The starting design is a 126-residue nanobody set against a largely helical face of an acyl carrier protein from Alteromonadales. All structures here are computed, and each mutation's effect is inferred from the predicted interface rather than measured.

Target sequence: MPAQQTLIEAFAVALEIEPQEVVDSLTYSEHPKWDSTAHMILVAQLEADFDVMFEIDDIIDMSSVKKAKEILTKYQPSLSFDG

Starting nanobody: QVQLVESGGGLVQAGGSLRLSCAVSGRTDSVSLAGWFRQAPGKEREFVATILWSADLTLYADSVKGRFTISRDTAKNMVFLQMNSLKIEDTALYYCAVSLSRRVSLNKILEDFAYWGQGTQVTVSS

Modelled complex:
């Protein structure tokens, strides 16, 4: 539960969107508020909230909420996003 | 080894514009992140802007958002900072910097950078 809530809040704050918009299918290419600068703000927020340092390729590949969960689980395998 | 040389600094009136350039040479195929920092007399060095080398993803300090634009030309190994609507408080020595690390800490951005230029002075007058 805490990981799902933490991720939703990070997306909502960084993209300046409502928490209910933060669903697995939300993608960089389809949401107008998910632009280059918002993406980097999001990455910085996730690094702080989950205490991780992303590899460059993971930053570039984080193109959806679902992908973000998959990437975070790579760094912290015990994470659960059952929400 | 990477070498960085900044240019484009100078004296400019408040409200004016200036474009900084940074030539990156050496092992440029390993650059992951490029950035600009600045240091005013008596102050700590502060973050200005950063860009991922392999993707056009950027981050700015709040104090420069909407006025400054970082860019890079990966074919020419150049980093740029376009500075518009300059203010007296933008007066500082501006440093170009790069990281060769595969991992980055965007929430502690200063710690990512191991290679620095000598700096180029920007002086904004009223």
């Amino acid at each position: 539960m805490p990981a799902q809530q933490t991720l939703i809040e990070a997306f909502a704050v960084a993209l300046e969107i409502e928490p209910q918009e933060v669903v697995d299918s939300l993608t960089y290419s389809e949401h107008p508020k998910w632009d280059s600068t918002a993406h980097m703000i999001l990455v910085a927020q996730l690094e702080a909230d989950f205490d991780v340092m992303f590899e460059i390729d993971d930053i570039i590949d984080m193109s959806s909420v679902k992908k973000a969960k998959e990437i975070l689980t790579k760094y912290q395998p015990s994470l659960s996003f059952d929400g | 080894q990477v070498q960085l040389v900044e240019s484009g600094g100078g004296l400019v009136q408040a409200g004016g514009s200036l474009r900084l350039s940074c030539a990156v040479s050496g092992r440029t195929d390993s650059v992951s992140l490029a950035g600009w920092f600045r240091q005013a007399p008596g102050k700590e060095r502060e973050f200005v802007a950063t860009i991922l080398w392999s993707a056009d993803l950027t981050l700015y300090a709040d104090s420069v958002k909407g006025r400054f634009t970082i860019s890079r030309d990966t074919a020419k190994n150049m980093v740029f900072l376009q500075m518009n609507s300059l203010k007296i408080e933008d007066t500082a020595l501006y440093y170009c910097a790069v990281s060769l690390s595969r991992r980055v800490s965007l929430n502690k951005i200063l710690e990512d950078f191991a290679y620095w230029g000598q700096g180029t002075q920007v002086t904004v007058s009223s």

Numbering is sequential along each chain, and mutations are always in the binder.

Two binder loops make most of the contacts. In CDR2, Leu52, Leu57 and Leu59 gather around target Met40, while Asp56 and Thr58 form backbone hydrogen bonds to target Ser36. In CDR3, Arg102 and Val104 pair backbone to backbone with target Ile56 and Phe54, and both Arg102 and Arg103 form salt bridges with target Glu55. Further along, Leu106 rests on target Met40, Val43 and Ala44. CDR1 contributes Ser32, against target Ile56. Each mutant is made from the best design so far, called the incumbent.

## Mutant 1

Versus the starting design, Val31 to Ile is predicted to bind about equally well. Neither side chain keeps a steady contact with the target from this CDR1 position, so the extra methyl group has little to offer. Binder Asn107 picks up a contact with target Ala44, but Val31 stays.

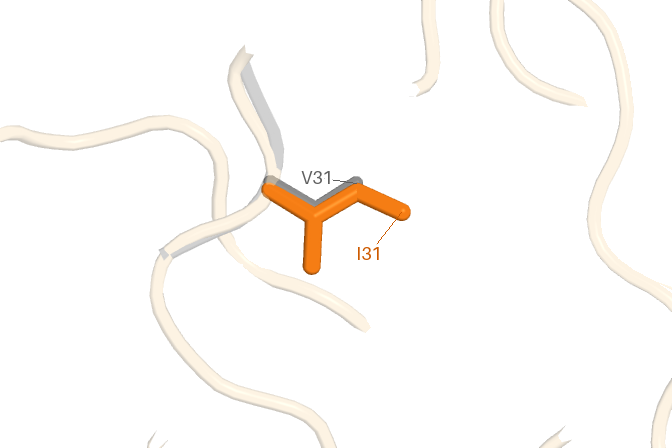
Val31 to Ile, with the old side chain gray and the new one orange; target residues, blue in other close-ups, are too distant to appear. The close-ups each come from a single predicted structure, whose polar contacts are dashed; the text follows the consensus of the predictions, so the two can differ.

## Mutant 2

The predicted outcome of Asn107 to Tyr is improved engagement of the target. In CDR3, the asparagine touches only target Ala48, whereas tyrosine lies across Ala44, Glu47 and Ala48. Covering more of this helix plausibly explains the gain, and Tyr107 is carried forward.

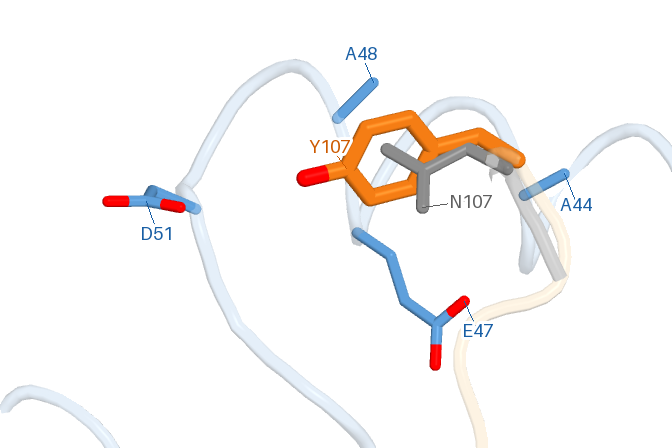
Asn107 to Tyr beside target Ala44, Glu47 and Ala48.

## Mutant 3

If Leu57 to Asn is applied, binding is expected to fall sharply. This CDR2 leucine sits against target Ser36, His39 and Met40, and the mutant cannot be placed reliably on the target. Asparagine is similar in size but polar, so the site probably needs a nonpolar surface. Leu57 stays.

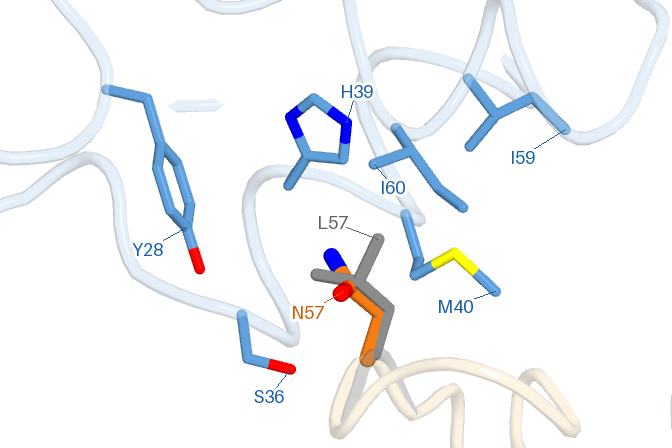
Leu57 to Asn, laid onto the incumbent's pose near target Ser36, His39 and Met40.

## Mutant 4

For Val104 to Ala, the prediction is essentially no change in affinity. Alanine loses the packing against target Ile56 but keeps the backbone hydrogen bond with Phe54, and binder Leu57 gains a contact with target Ile60. The main chain may matter more than the side chain at this CDR3 position. Val104 is retained.

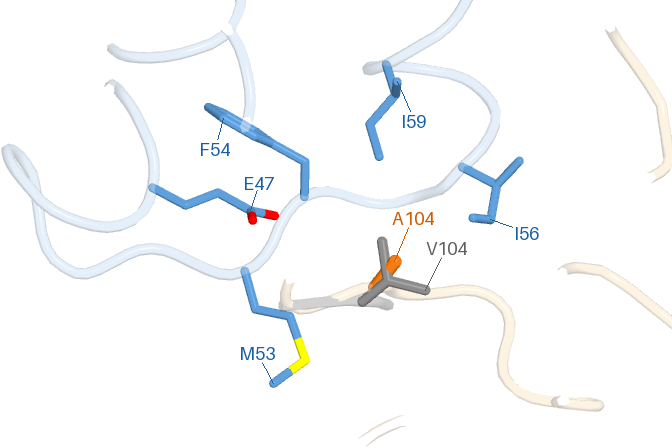
Val104 to Ala beside target Phe54 and Ile56.

## Mutant 5

Should Asp56 be changed to Glu, modelled recognition continues much as before. Both residues reach target Ser36 through their backbone, a bond that lengthening the side chain need not disturb. The incumbent keeps Asp56.

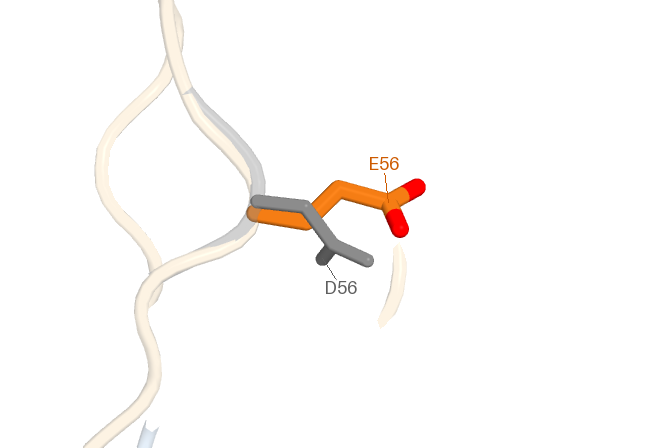
Asp56 to Glu, with no target residue near enough to draw.

## Mutant 6

Versus the incumbent, Leu106 to Asn is predicted to bind far worse. Leucine covers target Met40, Val43 and Ala44 while its backbone bonds to Glu47; with asparagine, no dependable complex emerges. An amide pressed against this nonpolar patch would probably shed water without finding replacement hydrogen bonds. Leu106 stays.

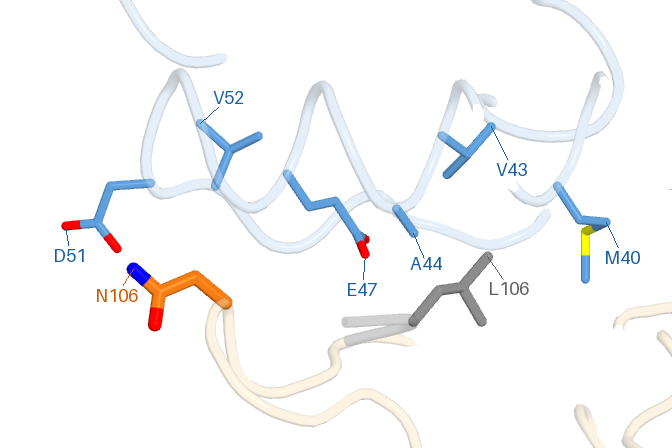
Leu106 to Asn, laid onto the incumbent's pose by target Met40, Val43 and Ala44.

## Mutant 7

The computed outcome of Ser32 to Asp is a large loss of engagement. Both residues touch target Ile56, so the contacts alone do not explain it. One possibility is the cost of holding a charged carboxylate against a hydrophobic side chain. Ser32 is kept.

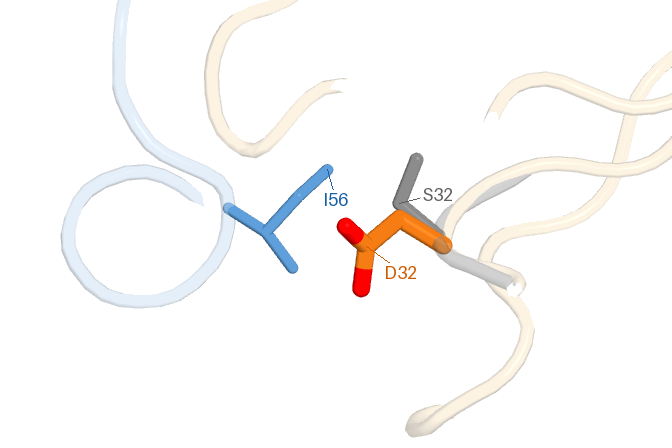
Ser32 to Asp next to target Ile56.

## Mutant 8

If Arg102 to His, Arg103 to Trp and Ser105 to Glu are applied together, predicted binding drops steeply. In the incumbent, the two arginines form salt bridges with target Asp57 and Glu55 respectively, and the serine touches target Met53. The mutant has no trustworthy pose and is discarded. Removing two positive charges and adding a negative one probably suits this acidic stretch poorly, although no single mutation can be blamed.

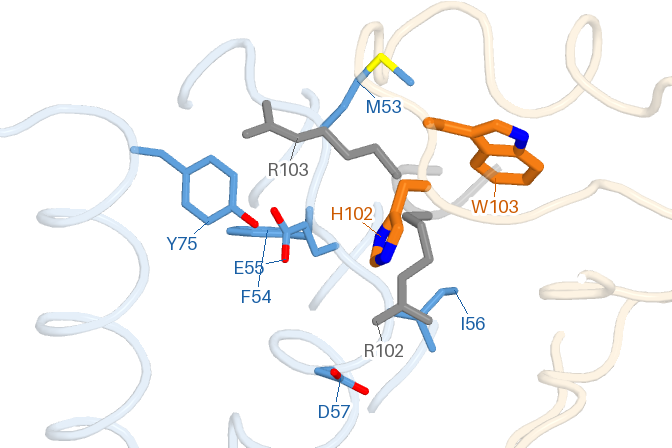
Arg102 to His and Arg103 to Trp, laid onto the incumbent's pose near target Glu55 and Asp57.

## Mutant 9

For Ala55 to Ile, Thr58 to Arg and Leu106 to Lys together, the prediction is a large loss of affinity. The original residues meet target Ile60, Ser36 and the patch around Val43, respectively, while the mutant's placement is uncertain. A charge on that patch is a reasonable suspect, but the two bulkier CDR2 residues could also interfere. None is kept.

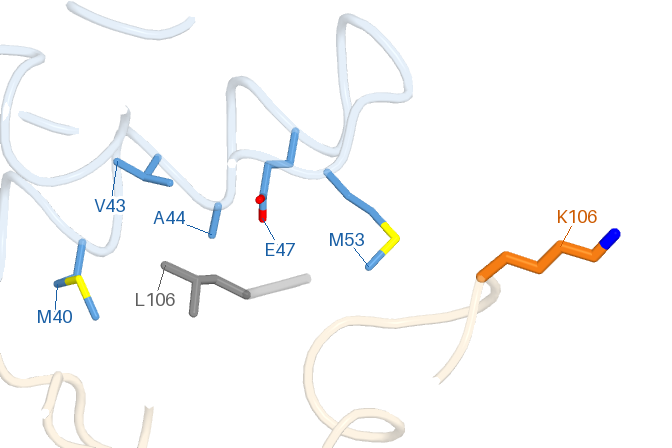
Leu106 to Lys, laid onto the incumbent's pose by target Met40, Val43 and Ala44.

## Mutant 10

Should Leu106 be changed to Thr, recognition is expected to deteriorate greatly. No reliable arrangement of the complex is found. Threonine is shorter than leucine and carries a hydroxyl, so it probably covers target Met40, Val43 and Ala44 poorly. Leucine remains.

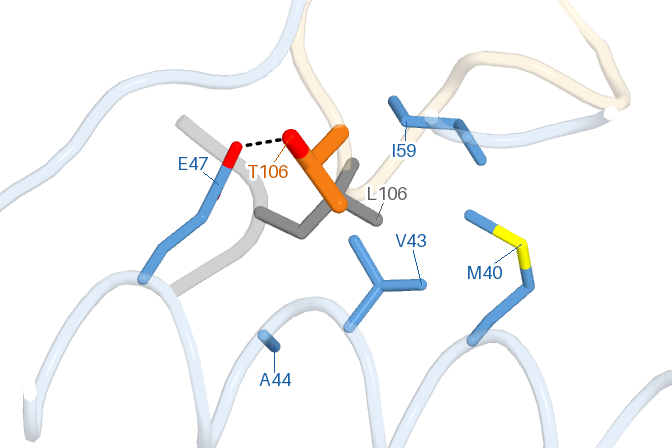
Leu106 to Thr near target Met40, Val43 and Ala44.

## Mutant 11

Versus the incumbent, the combination of Ser32 to Asp, Leu57 to Glu and Tyr107 to Phe is predicted to bind far worse. It yields no credible pose and is set aside. Asp32 is already damaging alone, and Glu57 would bring a charge to the site where leucine meets target Met40. The effect of removing the tyrosine hydroxyl cannot be separated from these.

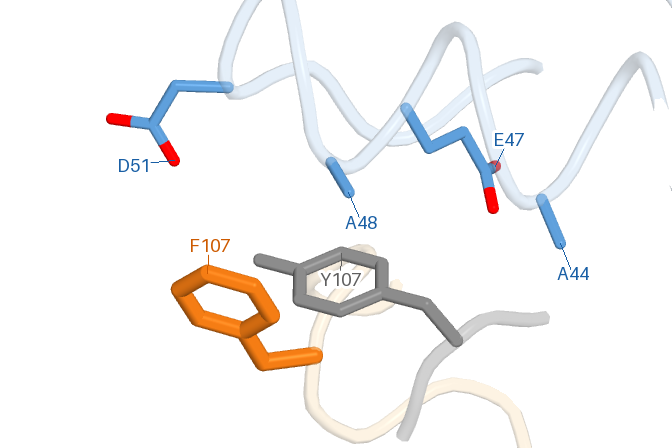
Tyr107 to Phe, laid onto the incumbent's pose beside target Ala44, Glu47 and Ala48.

## Mutant 12

The predicted outcome of Leu52 to Ile is an improvement. Isoleucine keeps the contacts with target Met40, Ile56 and Ile59, while the contact with target Ile60 passes to binder Leu57. Moving the side chain's branch point preserves its hydrophobic character and may let CDR2 fit more comfortably. Ile52 joins Tyr107 in the incumbent.

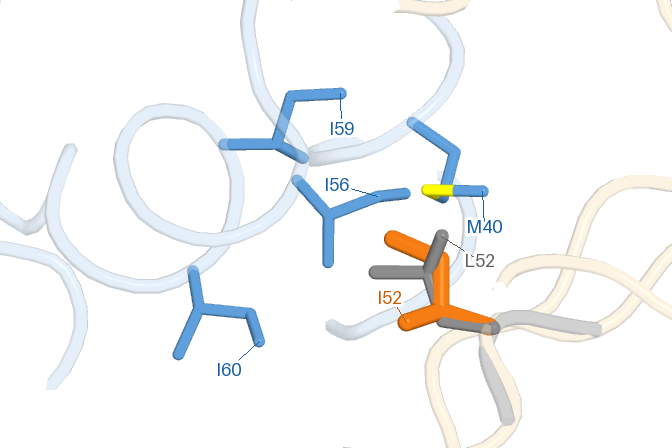
Leu52 to Ile among target Met40, Ile56, Ile59 and Ile60.

## Mutant 13

If Leu106 to Lys is applied alone, modelled binding goes down sharply. The nanobody again lacks a well-defined position, so lysine is harmful even without the accompanying mutations of mutant 9. Its long hydrocarbon stem apparently cannot compensate for a charged tip near target Met40, Val43 and Ala44. Leu106 stays.

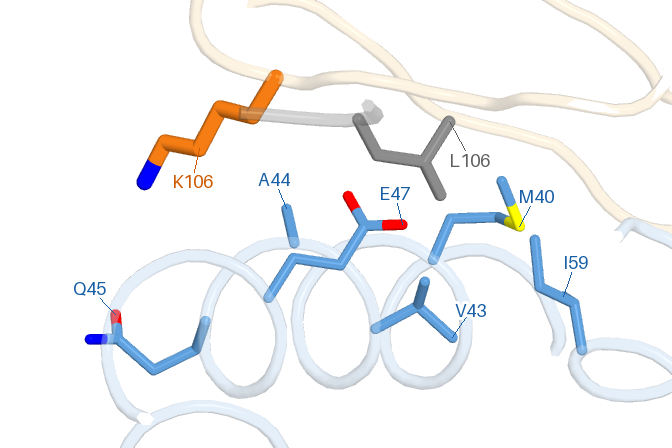
Leu106 to Lys near target Met40, Val43, Ala44 and Glu47.

## Mutant 14

For Tyr107 to Asn, Leu110 to Ile and Asp112 to Asn together, the prediction is a gain of affinity. The restored Asn107 now lies against target Ala44 and Glu47, hydrogen bonding to Glu47 and to the backbone of Ala44. Binder position 110 has no steady contact before or after, and position 112 loses a marginal one with target Met53. Elsewhere, binder Ser105 gains a hydrogen bond to target Glu47, Ile52 reaches target Ile60, and Arg103 leaves target Met53.

All three mutations are carried forward. Since tyrosine outperformed asparagine earlier, the best choice at 107 may depend on the rest of the loop, but the gain belongs to the set as a whole.

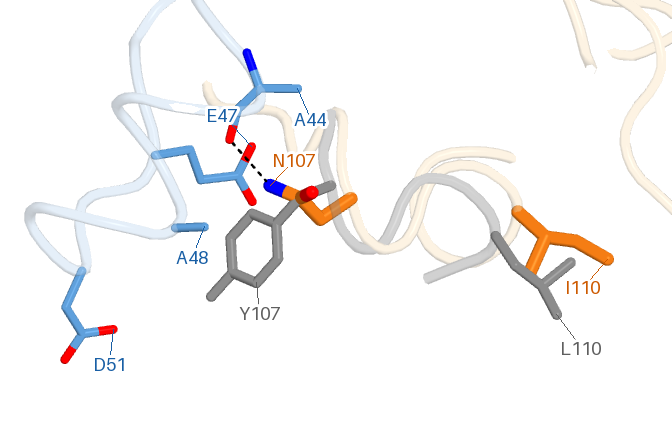
Tyr107 to Asn and Leu110 to Ile, with target Ala44, Glu47 and Ala48.

## Mutant 15

Should Arg102 to Asn, Val104 to Tyr and Asn107 to Met be combined, predicted recognition deteriorates severely. Asn102 keeps its backbone pairing but trades the salt bridge with target Asp57 for hydrogen bonds. Tyr104 reaches target Met40, Ile56 and Ile59 yet loses the backbone bond with Phe54, and Met107 makes no lasting contact. Binder Ser32 and Leu33 also part from target Ile56. The large ring may displace the loops, though its effect is not isolated. The incumbent stands.

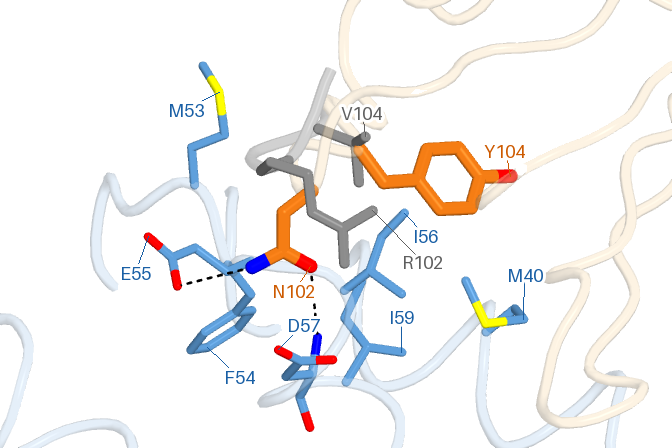
Arg102 to Asn and Val104 to Tyr near target Met40, Phe54, Ile56 and Asp57.

## Mutant 16

Versus the incumbent, Arg102 to Lys is predicted to bind about as well. The backbone bond with target Ile56 survives, while the salt bridge with target Asp57 disappears. That bridge seems dispensable, at least when the positive charge remains. Arg102 is retained.

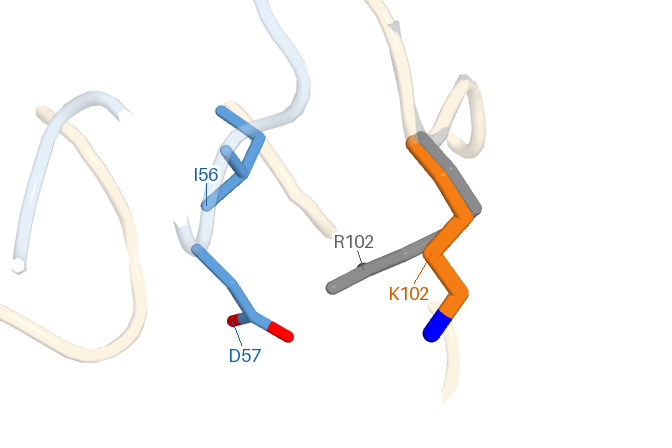
Arg102 to Lys beside target Ile56 and Asp57.

## Mutant 17

The computed outcome of Thr58 to Ile is no appreciable change in engagement. Isoleucine gives up the hydroxyl's hydrogen bonds to target Ser36 and Thr37 but preserves the backbone bond to Ser36. The lost bonds may be worth little more than bonds to water. Thr58 stays.

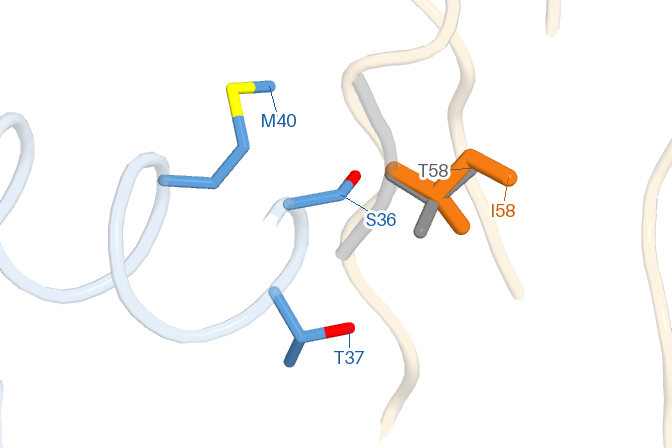
Thr58 to Ile beside target Ser36, Thr37 and Met40.

## Mutant 18

If Ser105 to Gly is applied, binding is expected to go down. Serine hydrogen bonds to target Glu47, whereas glycine only grazes Glu47 and Met53. Binder Leu33, Arg103 and Asn107 also lose packing against target Ile56, Tyr75 and Ala44, respectively. Both the missing hydroxyl and a more flexible CDR3 could contribute, and Ser105 is kept.

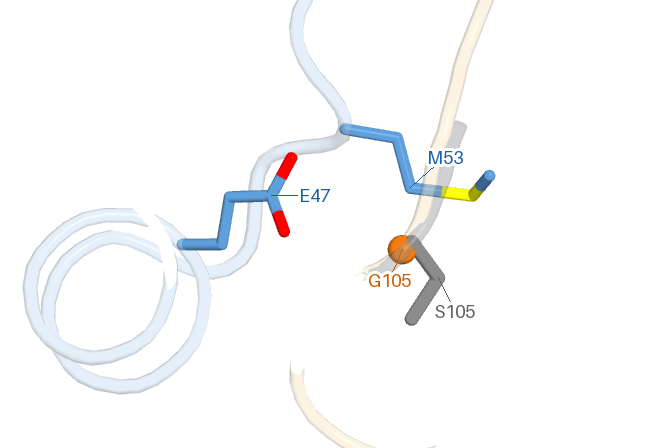
Ser105 to Gly near target Glu47 and Met53.

## What the target favors

The best design is mutant 14, predicted to bind far better than the start. Its net mutations are Leu52 to Ile, Leu110 to Ile and Asp112 to Asn, with position 107 back at asparagine.

Final nanobody: QVQLVESGGGLVQAGGSLRLSCAVSGRTDSVSLAGWFRQAPGKEREFVATIIWSADLTLYADSVKGRFTISRDTAKNMVFLQMNSLKIEDTALYYCAVSLSRRVSLNKIIENFAYWGQGTQVTVSS

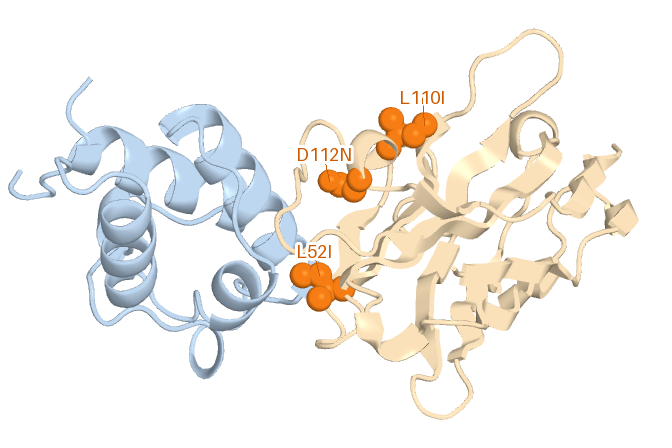
The final complex, with the target pale blue, the binder pale orange and side chains that differ from the start as orange spheres.

The predictions favor a hydrophobic center around target Met40, supplied by binder Ile52, Leu57 and Leu106. Asparagine at 57 is strongly disfavored, as are asparagine, threonine and lysine at 106. Beside target Ile56, binder position 32 does much better as neutral serine than as aspartate.

Around this center, the favored designs preserve backbone hydrogen bonds from binder positions 56 and 58 to target Ser36, and from 102 and 104 to target Ile56 and Phe54. These four positions tolerate the modest single substitutions tried, which leave those bonds intact. Serine is preferred to glycine at 105, facing target Glu47, and either tyrosine or asparagine can serve at 107, depending on context. More tentatively, because the evidence comes from combined mutations, the predictions favor keeping positive charge at binder positions 102 and 103 and avoiding a bulky ring at 104.